Side-chain changes in a minibinder against asparagine--tRNA ligase

The starting design is a 72-residue minibinder that sits against an opisthokont asparagine--tRNA ligase using two helices. Helix 1 lies along a largely hydrophobic surface of target helices and strands, and helix 2 adds more scattered contacts. Every structure and binding effect here is computed, not measured.

Target sequence: MGDVFCICPSFRAEKSLTRRHLSEYTHIEGELDFITFEDLLNHIELILTRVIEHTLSDPIIAGYIKALNPDFQRPSTPFKRLRYADAITWLNEHNILNEDVEEGEEPRPHVFGDDIAEAAERKMVDTMNVPVLLTHFPHEIKSFYMPRDPEDNRVTESVDVLMPGVGEIVGGSMRMSNVDDLLDGFKRHGIPTESYYWYIDQRKYGTSPHGGYGMGLERLLAWLCGRYTVRECCLYPRFMGRATP

Starting binder: GAEEVRLIWGTHQFLLRAFFPFFEEEEERQGIGAEERKAELRRQYEAADAVATPIWEEELREAEEEDAAANQ

Computed backbone of the complex, before any changes:
């Protein structure tokens, strides 16, 4: 089985034709066979750097980007890697509080297990001011099919790519190849396995390690063009909608 | 402004195709038939562009109206 790539329209047909609802029309997807988590991370970085270089090598498009985003700098490689647990530490060291609290309660420091809000992710990646591969999210906040890290079973082989000014542009993970771990995930989420056994058999989880990713093309566009940083002038209001659940 | 929209739209159109050299290189390395895959990638690009074009046309129209109002 080889690697599979596609360019897919992904926008839901919402009749609101305002700029606020037109943020995601194109999804780039890749599924890779016979890879490790390290291979997945390297592939995501490679495709991003190759596409950025290809785009900037076109003199017309490079001119558009220069006009729209005069401060744009090609990112250095390798991209920064950051484990979720270290991100929690970083947020607390920088006094970025978790505002997902009950009414009347004060924001609190982040703890391991928190789903880090987009605003906090943005503050973090904007401060670091480099692309960040944020990895190893807790299994409780990720999909059941994401395998646990072999060295720390509290976390998964998962990744988000964060870009300064935009936030997340790529999400990816390895896929469970061990049937016992997959069945355990179903049990933890209360999903009856009898109804999904055909689904389990169709996946190649028991025959080869594999992983995949999805990228919002318009998020990459926003990063190149520098348009997410001025919300009132943003042509892609999904960033506003994504920032406000 | 309208000029801003034109530049972003042009960049978007380029990005829809910007992954092709990478995907073709990877699939060629795996021995997948180049002509069939090129045709599939073109079909996917055309489908994505067809979804995006009317949205960009509306964005451009709105930006032109805003520019005209600002110049009065």
């Amino acid at each position: 089985m080889g690697d599979v790539f596609c360019i897919c329209p992904s926008f839901r047909a919402e009749k609101s034709l305002t700029r606020r609802h037109l943020s995601e029309y194109t999804h780039i997807e890749g599924e890779l066979d016979f890879i490790t988590f390290e291979d997945l991370l390297n592939h995501i970085e490679l495709i991003l750097t190759r596409v950025i270089e290809h785009t900037l090598s076109d003199p017309i498009i490079a001119g558009y980007i220069k006009a729209l985003n005069p401060d744009f700098q090609r990112p250095s490689t390798p991209f920064k890697r950051l484990r979720y647990a270290d991100a929690i530490t970083w947020l607390n060291e920088h006094n970025i509080l978790n505002e997902d609290v009950e009414e009347g309660e004060e924001p609190r420091p982040h703890v391991f297990g928190d789903d880090i809000a987009e605003a906090a992710e943005r503050k973090m990646v904007d401060t670091m001011n480099v692309p960040v591969l944020l990895t190893h999210f807790p299994h409780e906040i990720k999909s059941f099919y994401m395998p646990r890290d072999p060295e720390d079973n509290r976390v998964t082989e998962s990744v988000d790519v964060l870009m300064p000014g935009v936030g997340e542009i790529v999400g990816g993970s390895m896929r469970m190849s061990n049937v016992d771990d997959l069945l355990d995930g179903f049990k933890r989420h209360g999903i009856p396995t009898e109804s999904y056994y055909w689904y389990i058999d169709q996946r190649k989880y028991g025959t080869s390690p594999h992983g995949g990713y999805g990228m919002g093309l318009e998020r990459l566009l926003a990063w190149l063009c520098g348009r997410y940083t001025v919300r009132e002038c943003c042509l892609y209001p999904r960033f506003m909608g994504r920032a406000t659940p | 402004g309208a000029e801003e929209v034109r530049l972003i739209w042009g960049t978007h159109q380029f990005l829809l195709r910007a992954f092709f050299p990478f995907f073709e290189e990877e699939e060629e390395r795996q021995g997948i038939g180049a002509e069939e895959r090129k045709a599939e990638l073109r079909r996917q690009y055309e489908a994505a562009d067809a979804v995006a074009t009317p949205i960009w046309e509306e964005e451009l129209r709105e930006a032109e109206e805003e520019d005209a109002a600002a110049n009065q």

On helix 1, binder I8, T11, H12 and L15 gather around target L221, while binder F19, F22 and F23 surround target I47. Mutations always refer to the binder, and each mutant is built on and compared with the baseline, meaning the best design so far.

L15Y sends predicted binding sharply downward. Binder L15 nestles against target L217, L221 and L224, whereas the tyrosine mutant cannot be placed reliably on the target. Presumably a large ring with a polar hydroxyl suits this cluster of leucines poorly.

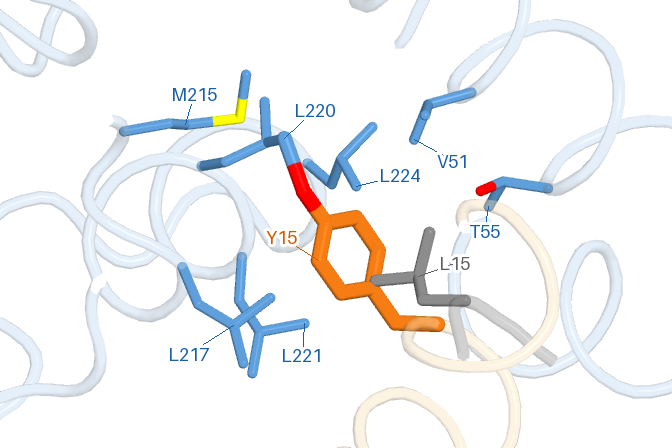
L15Y, with the old side chain in gray, the new one in orange and target residues, including L217, L221 and L224, in blue. Dashes in these pictures mark polar contacts in a single prediction; the discussion ignores those that don't recur across predictions.

Here's the deal with F14N+Q30F: it is predicted to bind about as well as the baseline. Binder F14 lies across target H54, T55, D58 and I61, and the smaller asparagine keeps T55 and I61, hydrogen bonding to the threonine. Binder F30 rests against target D3 without the glutamine's hydrogen bonds. Gains and losses may cancel, and neither mutation is kept.

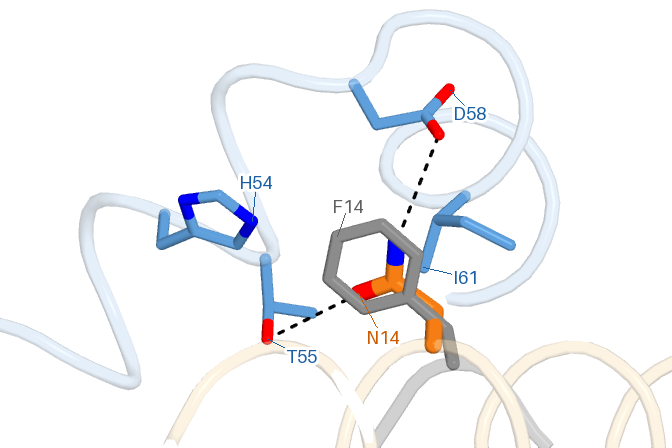
F14N beside target H54, T55, D58 and I61.

With L7K in place, the target is modelled as being engaged about as well as before. Lysine preserves the leucine's contacts with target Y64 and L68 and also reaches A67, so its long hydrocarbon stem probably stands in for leucine. The baseline stays.

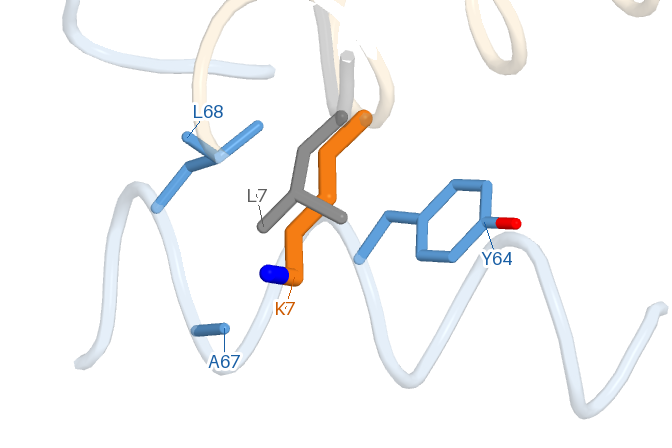
L7K with target Y64, A67 and L68.

The I55V mutant is expected to be about as good a binder as the baseline. Shortening this helix 2 side chain removes its contact with target Y25, which suggests that contact contributes little. Isoleucine is retained.

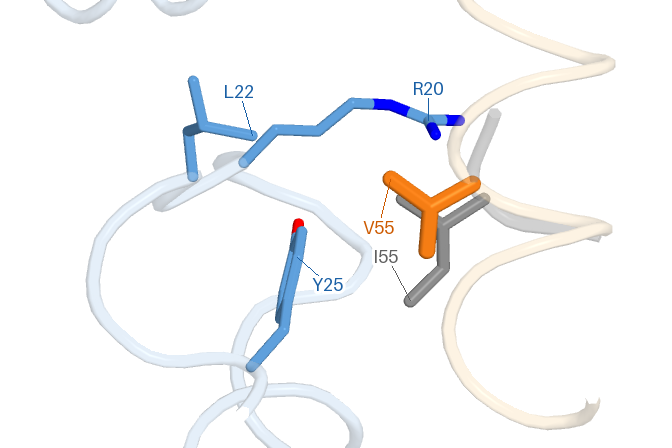
I55V near target R20, L22 and Y25.

Predicted affinity after E4Q stands roughly level with the baseline. Near the start of helix 1, binder E4 forms a salt bridge with target R227, while the neutral glutamine leans on target L68 instead. The charge pair looks dispensable, but there is no gain to carry forward.

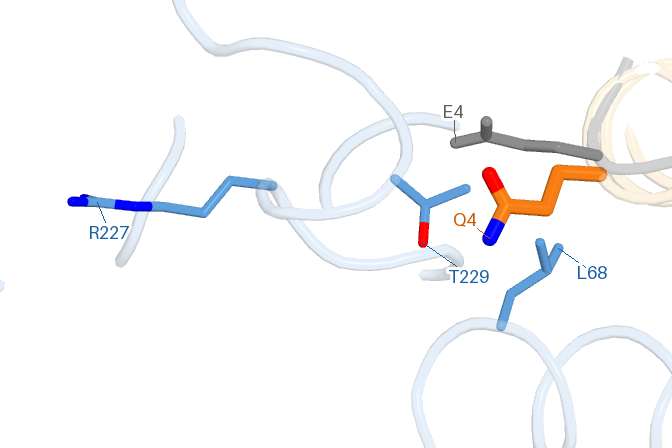
E4Q with target L68, R227 and T229.

L7E+W56F moves computed binding neither clearly up nor down. Glutamate at binder position 7 still lies against target Y64 and L68, so that site appears to accept either charge. On helix 2, the smaller F56 gives up the tryptophan's contact with target L221 and only grazes target Y25. The starting design remains the baseline.

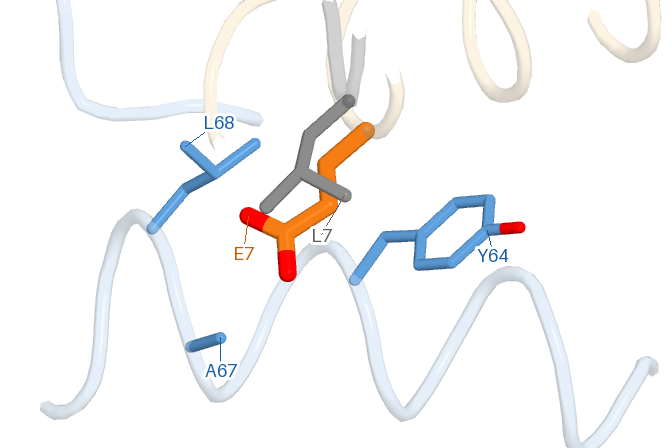
L7E beside target Y64, A67 and L68.

As for I8L+Q44M, it is predicted to bind better. Binder L8 meets the same target residues as the isoleucine did: L68, L221, C225 and R227. Binder M44 keeps target C6 but loses the glutamine's contact with target I7, including a backbone hydrogen bond. Elsewhere, binder H12 reaches target L217, binder A52 meets target Y25, and binder W56 hydrogen bonds to that tyrosine. The helices may be seating more snugly, though neither mutation can be credited alone. Both enter the baseline.

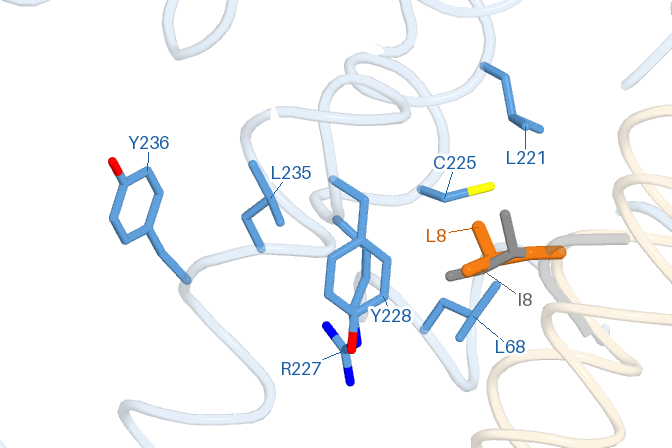
I8L among target residues including L68, L221, C225 and R227.

With E27I in place, the modelled binder engages the target better than the baseline does. The glutamate touches target F5, while the isoleucine has no consistent partner in this model, and binder R37 gains a hydrogen bond to the backbone of target D3. Removing a negative charge near that aspartate could help, but the contacts at position 27 do not explain the gain. E27I is carried forward.

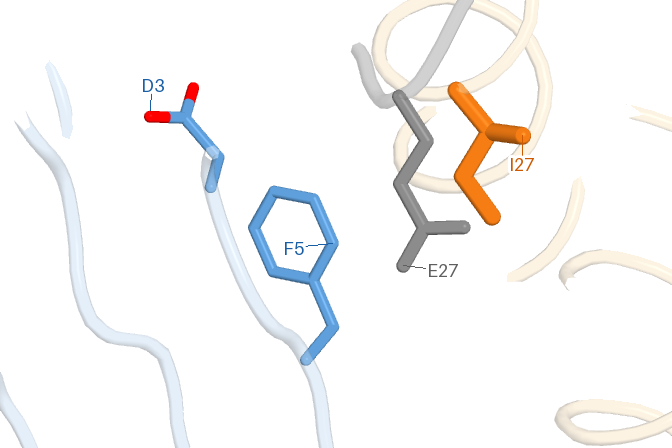
E27I near target D3 and F5.

The L15W mutant is predicted to be a far worse binder than the baseline. Tryptophan keeps target L217 and L224 and reaches V51, I52 and L220, but loses L221. The whole binder shifts, separating binder T11 from target I65, binder H12 from target L217 and binder F23 from target I47. The indole apparently fits only by displacing the helix, so leucine stays.

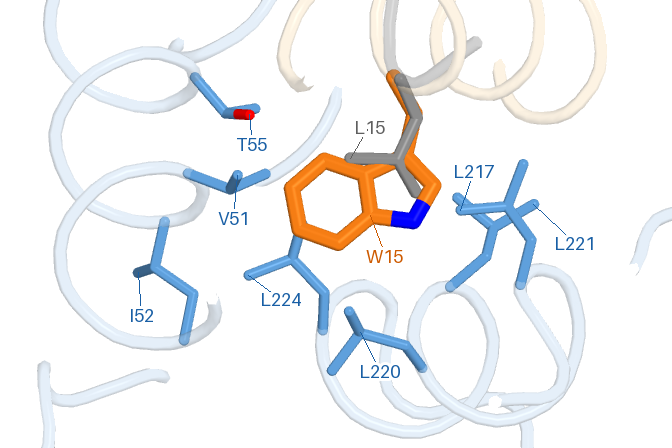
L15W among target residues including V51, I52, L217, L221 and L224.

Computed affinity after H12Y+I55L is about level with the baseline. Tyrosine exchanges the histidine's hydrogen bond to target E218 for one to target T26, while staying against target L217 and L221. Position 55 only skims the target with either side chain, and binder V51 loses target P9. One polar aromatic seems able to replace another at position 12, but the pair is not adopted.

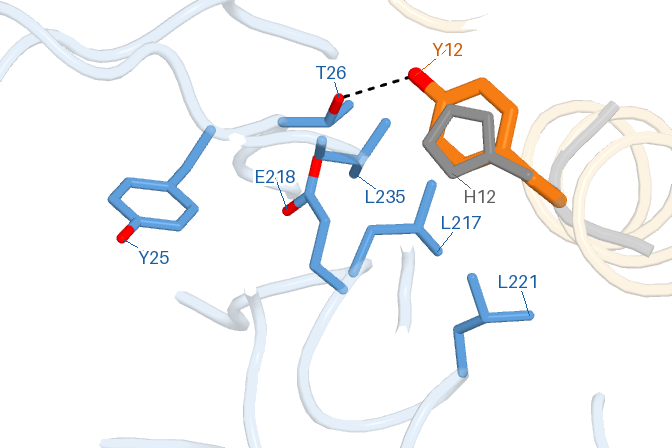
H12Y with target residues including T26, L217, E218 and L221.

P21E moves predicted binding upward. Both proline and glutamate merely brush target H54, so direct contact offers little explanation. However, position 21 lies within helix 1, where proline lacks the backbone NH needed for a helical hydrogen bond. Replacing it plausibly makes the helix more regular, which fits the new contacts on either side, binder A18 with target V51 and binder F23 with target I7. P21E joins the baseline.

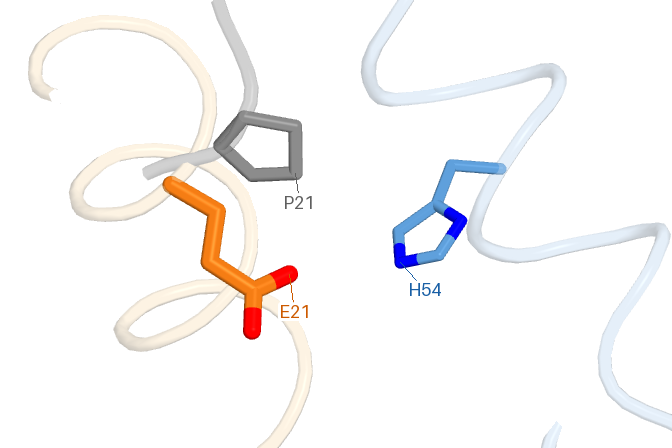
P21E beside target H54.

The story with E66I is that it is expected to bind about the same. In the current baseline this position late in helix 2 has no lasting target contact, and isoleucine creates none. It is not kept.

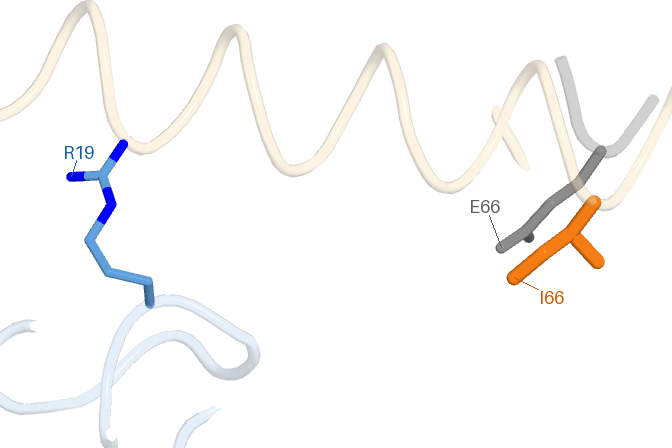
E66I shown with target R19.

With F20Y+L41Y in place, predicted engagement is worse than the baseline's. Binder F20 and L41 both rest on target I7. After mutation, Y20 hardly reaches it, and Y41 instead lies against target F5 and hydrogen bonds to its backbone. Binder M44 and I27, which in this baseline touch target I7 and F5 respectively, lose those contacts. Thinner hydrophobic cover around target I7 may outweigh the contacts gained, although the two mutations cannot be judged separately. Both are dropped.

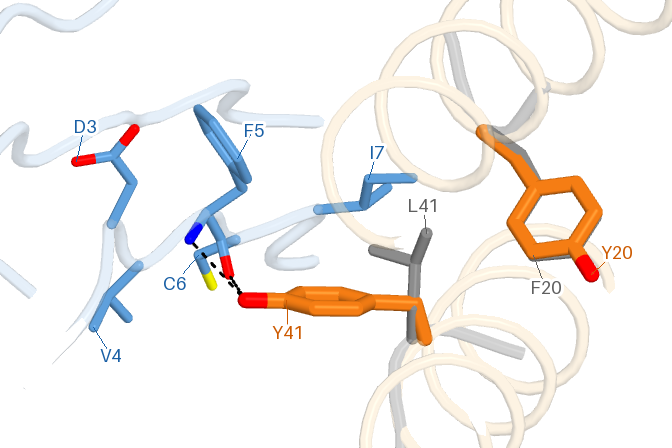
L41Y and F20Y along target D3, V4, F5, C6 and I7.

The E62V mutant is modelled as about as good a binder as the baseline. Neither side chain makes a persistent target contact from this part of helix 2, so the added hydrophobic surface presumably has nothing to cover. The baseline is unchanged.

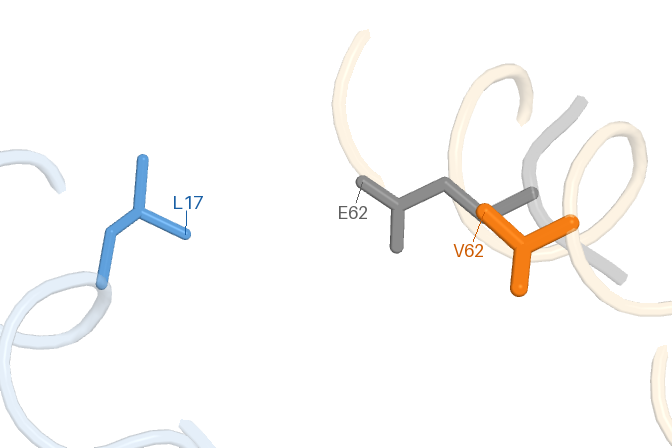
E62V shown with target L17.

Predicted affinity after T11W+L41I falls below the baseline's. Binder T11 fits among target I61, I65, L221 and C225, and tryptophan extends that reach to T55, Y64, L68 and L224. Binder I41 also spreads out, from target I7 to F5 and C6. Yet binder A18, F22 and W56 lose target V51, L46 and L221 respectively. The bulky tryptophan may prop the interface apart, though its effect is not isolated. Neither mutation is retained.

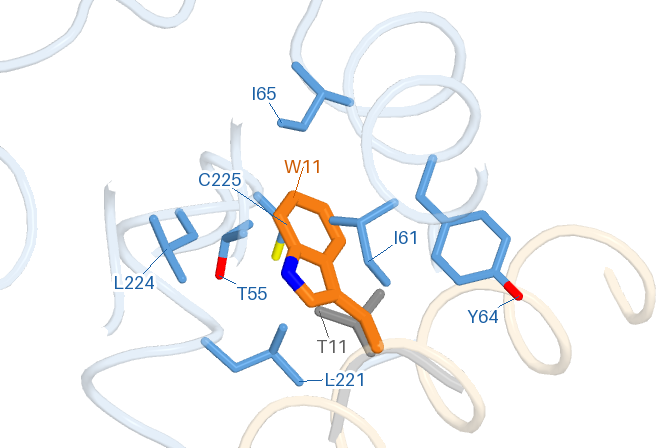
T11W among target residues including I61, I65, L221 and C225.

L15S+F23M takes computed binding downward. Small, polar serine has only glancing contacts where leucine sits firmly against target T55, L217, L221 and L224. Methionine keeps the phenylalanine's contacts with target F5 and I7 but loses I28 and I47. Both changes seem to leave hydrophobic space unfilled, and either could account for the decline. The baseline keeps L15 and F23.

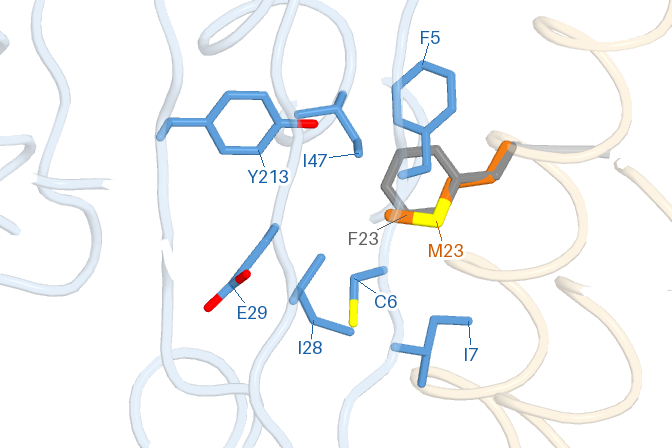
F23M with target residues including F5, I7, I28 and I47.

For E4D+E59I, the prediction is much the same binding as the baseline. Aspartate keeps the contact with target L68 and forms a salt bridge to target R227, which binder E4 lacks in this baseline. Position 59 has no stable partner before or after. As with E4Q, the salt bridge appears to matter little, and the pair is not kept.

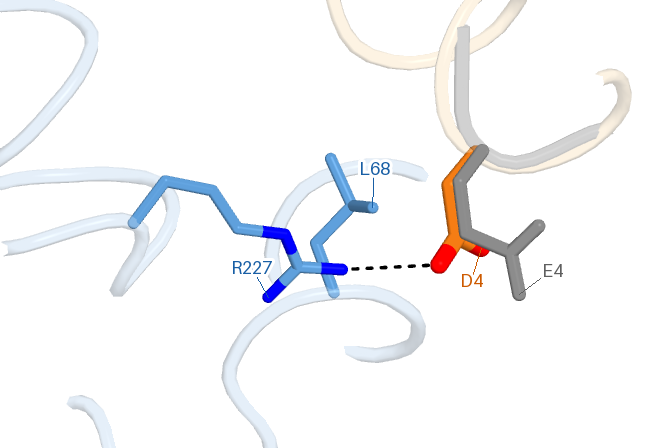
E4D beside target L68 and R227.

The best design overall is the start plus I8L+P21E+E27I+Q44M. Its interface is modelled with confidence, and it is predicted to bind far better than the starting design.

Final binder: GAEEVRLLWGTHQFLLRAFFEFFEEEIERQGIGAEERKAELRRMYEAADAVATPIWEEELREAEEEDAAANQ

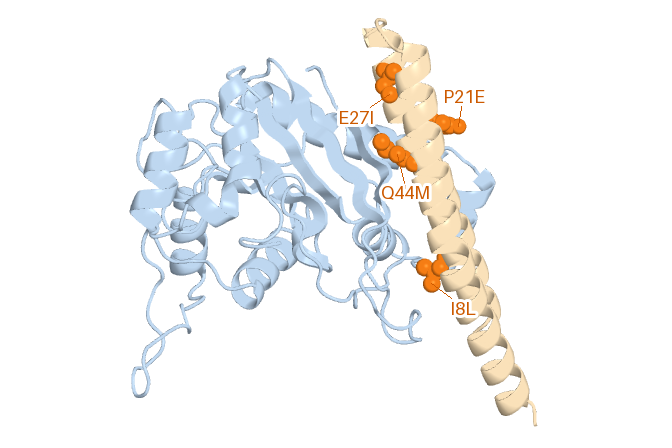
The whole final complex, with the target in pale blue, the binder in pale orange and the side chains that differ from the start as orange spheres.

For this target, the predictions favor a helix 1 free of internal proline, with a hydrophobic face sized to the surface beneath it. The clearest preference is leucine at binder position 15, against target L217, L221 and L224. Around it, the favored design has leucine at 8, a small threonine at 11 and a hydrogen-bonding aromatic at 12. Binder F19, F22 and F23 cover the patch around target I47, although F19 and F22 are never varied. Binder F20, L41 and M44 supply nonpolar cover for target I7, and isoleucine is preferred to glutamate at binder position 27, near target D3 and F5.

Binder positions 4, 7, 55, 62 and 66 tolerate the changes tried without predicted benefit. The predictions argue most strongly against large aromatics at position 15. From paired mutations only, they also caution against bulk at 11, shrinking 15 or replacing the ring at 23, and tyrosines at 20 and 41. They favor side chains that fit while leaving their neighbors seated, even over ones that touch more of the target.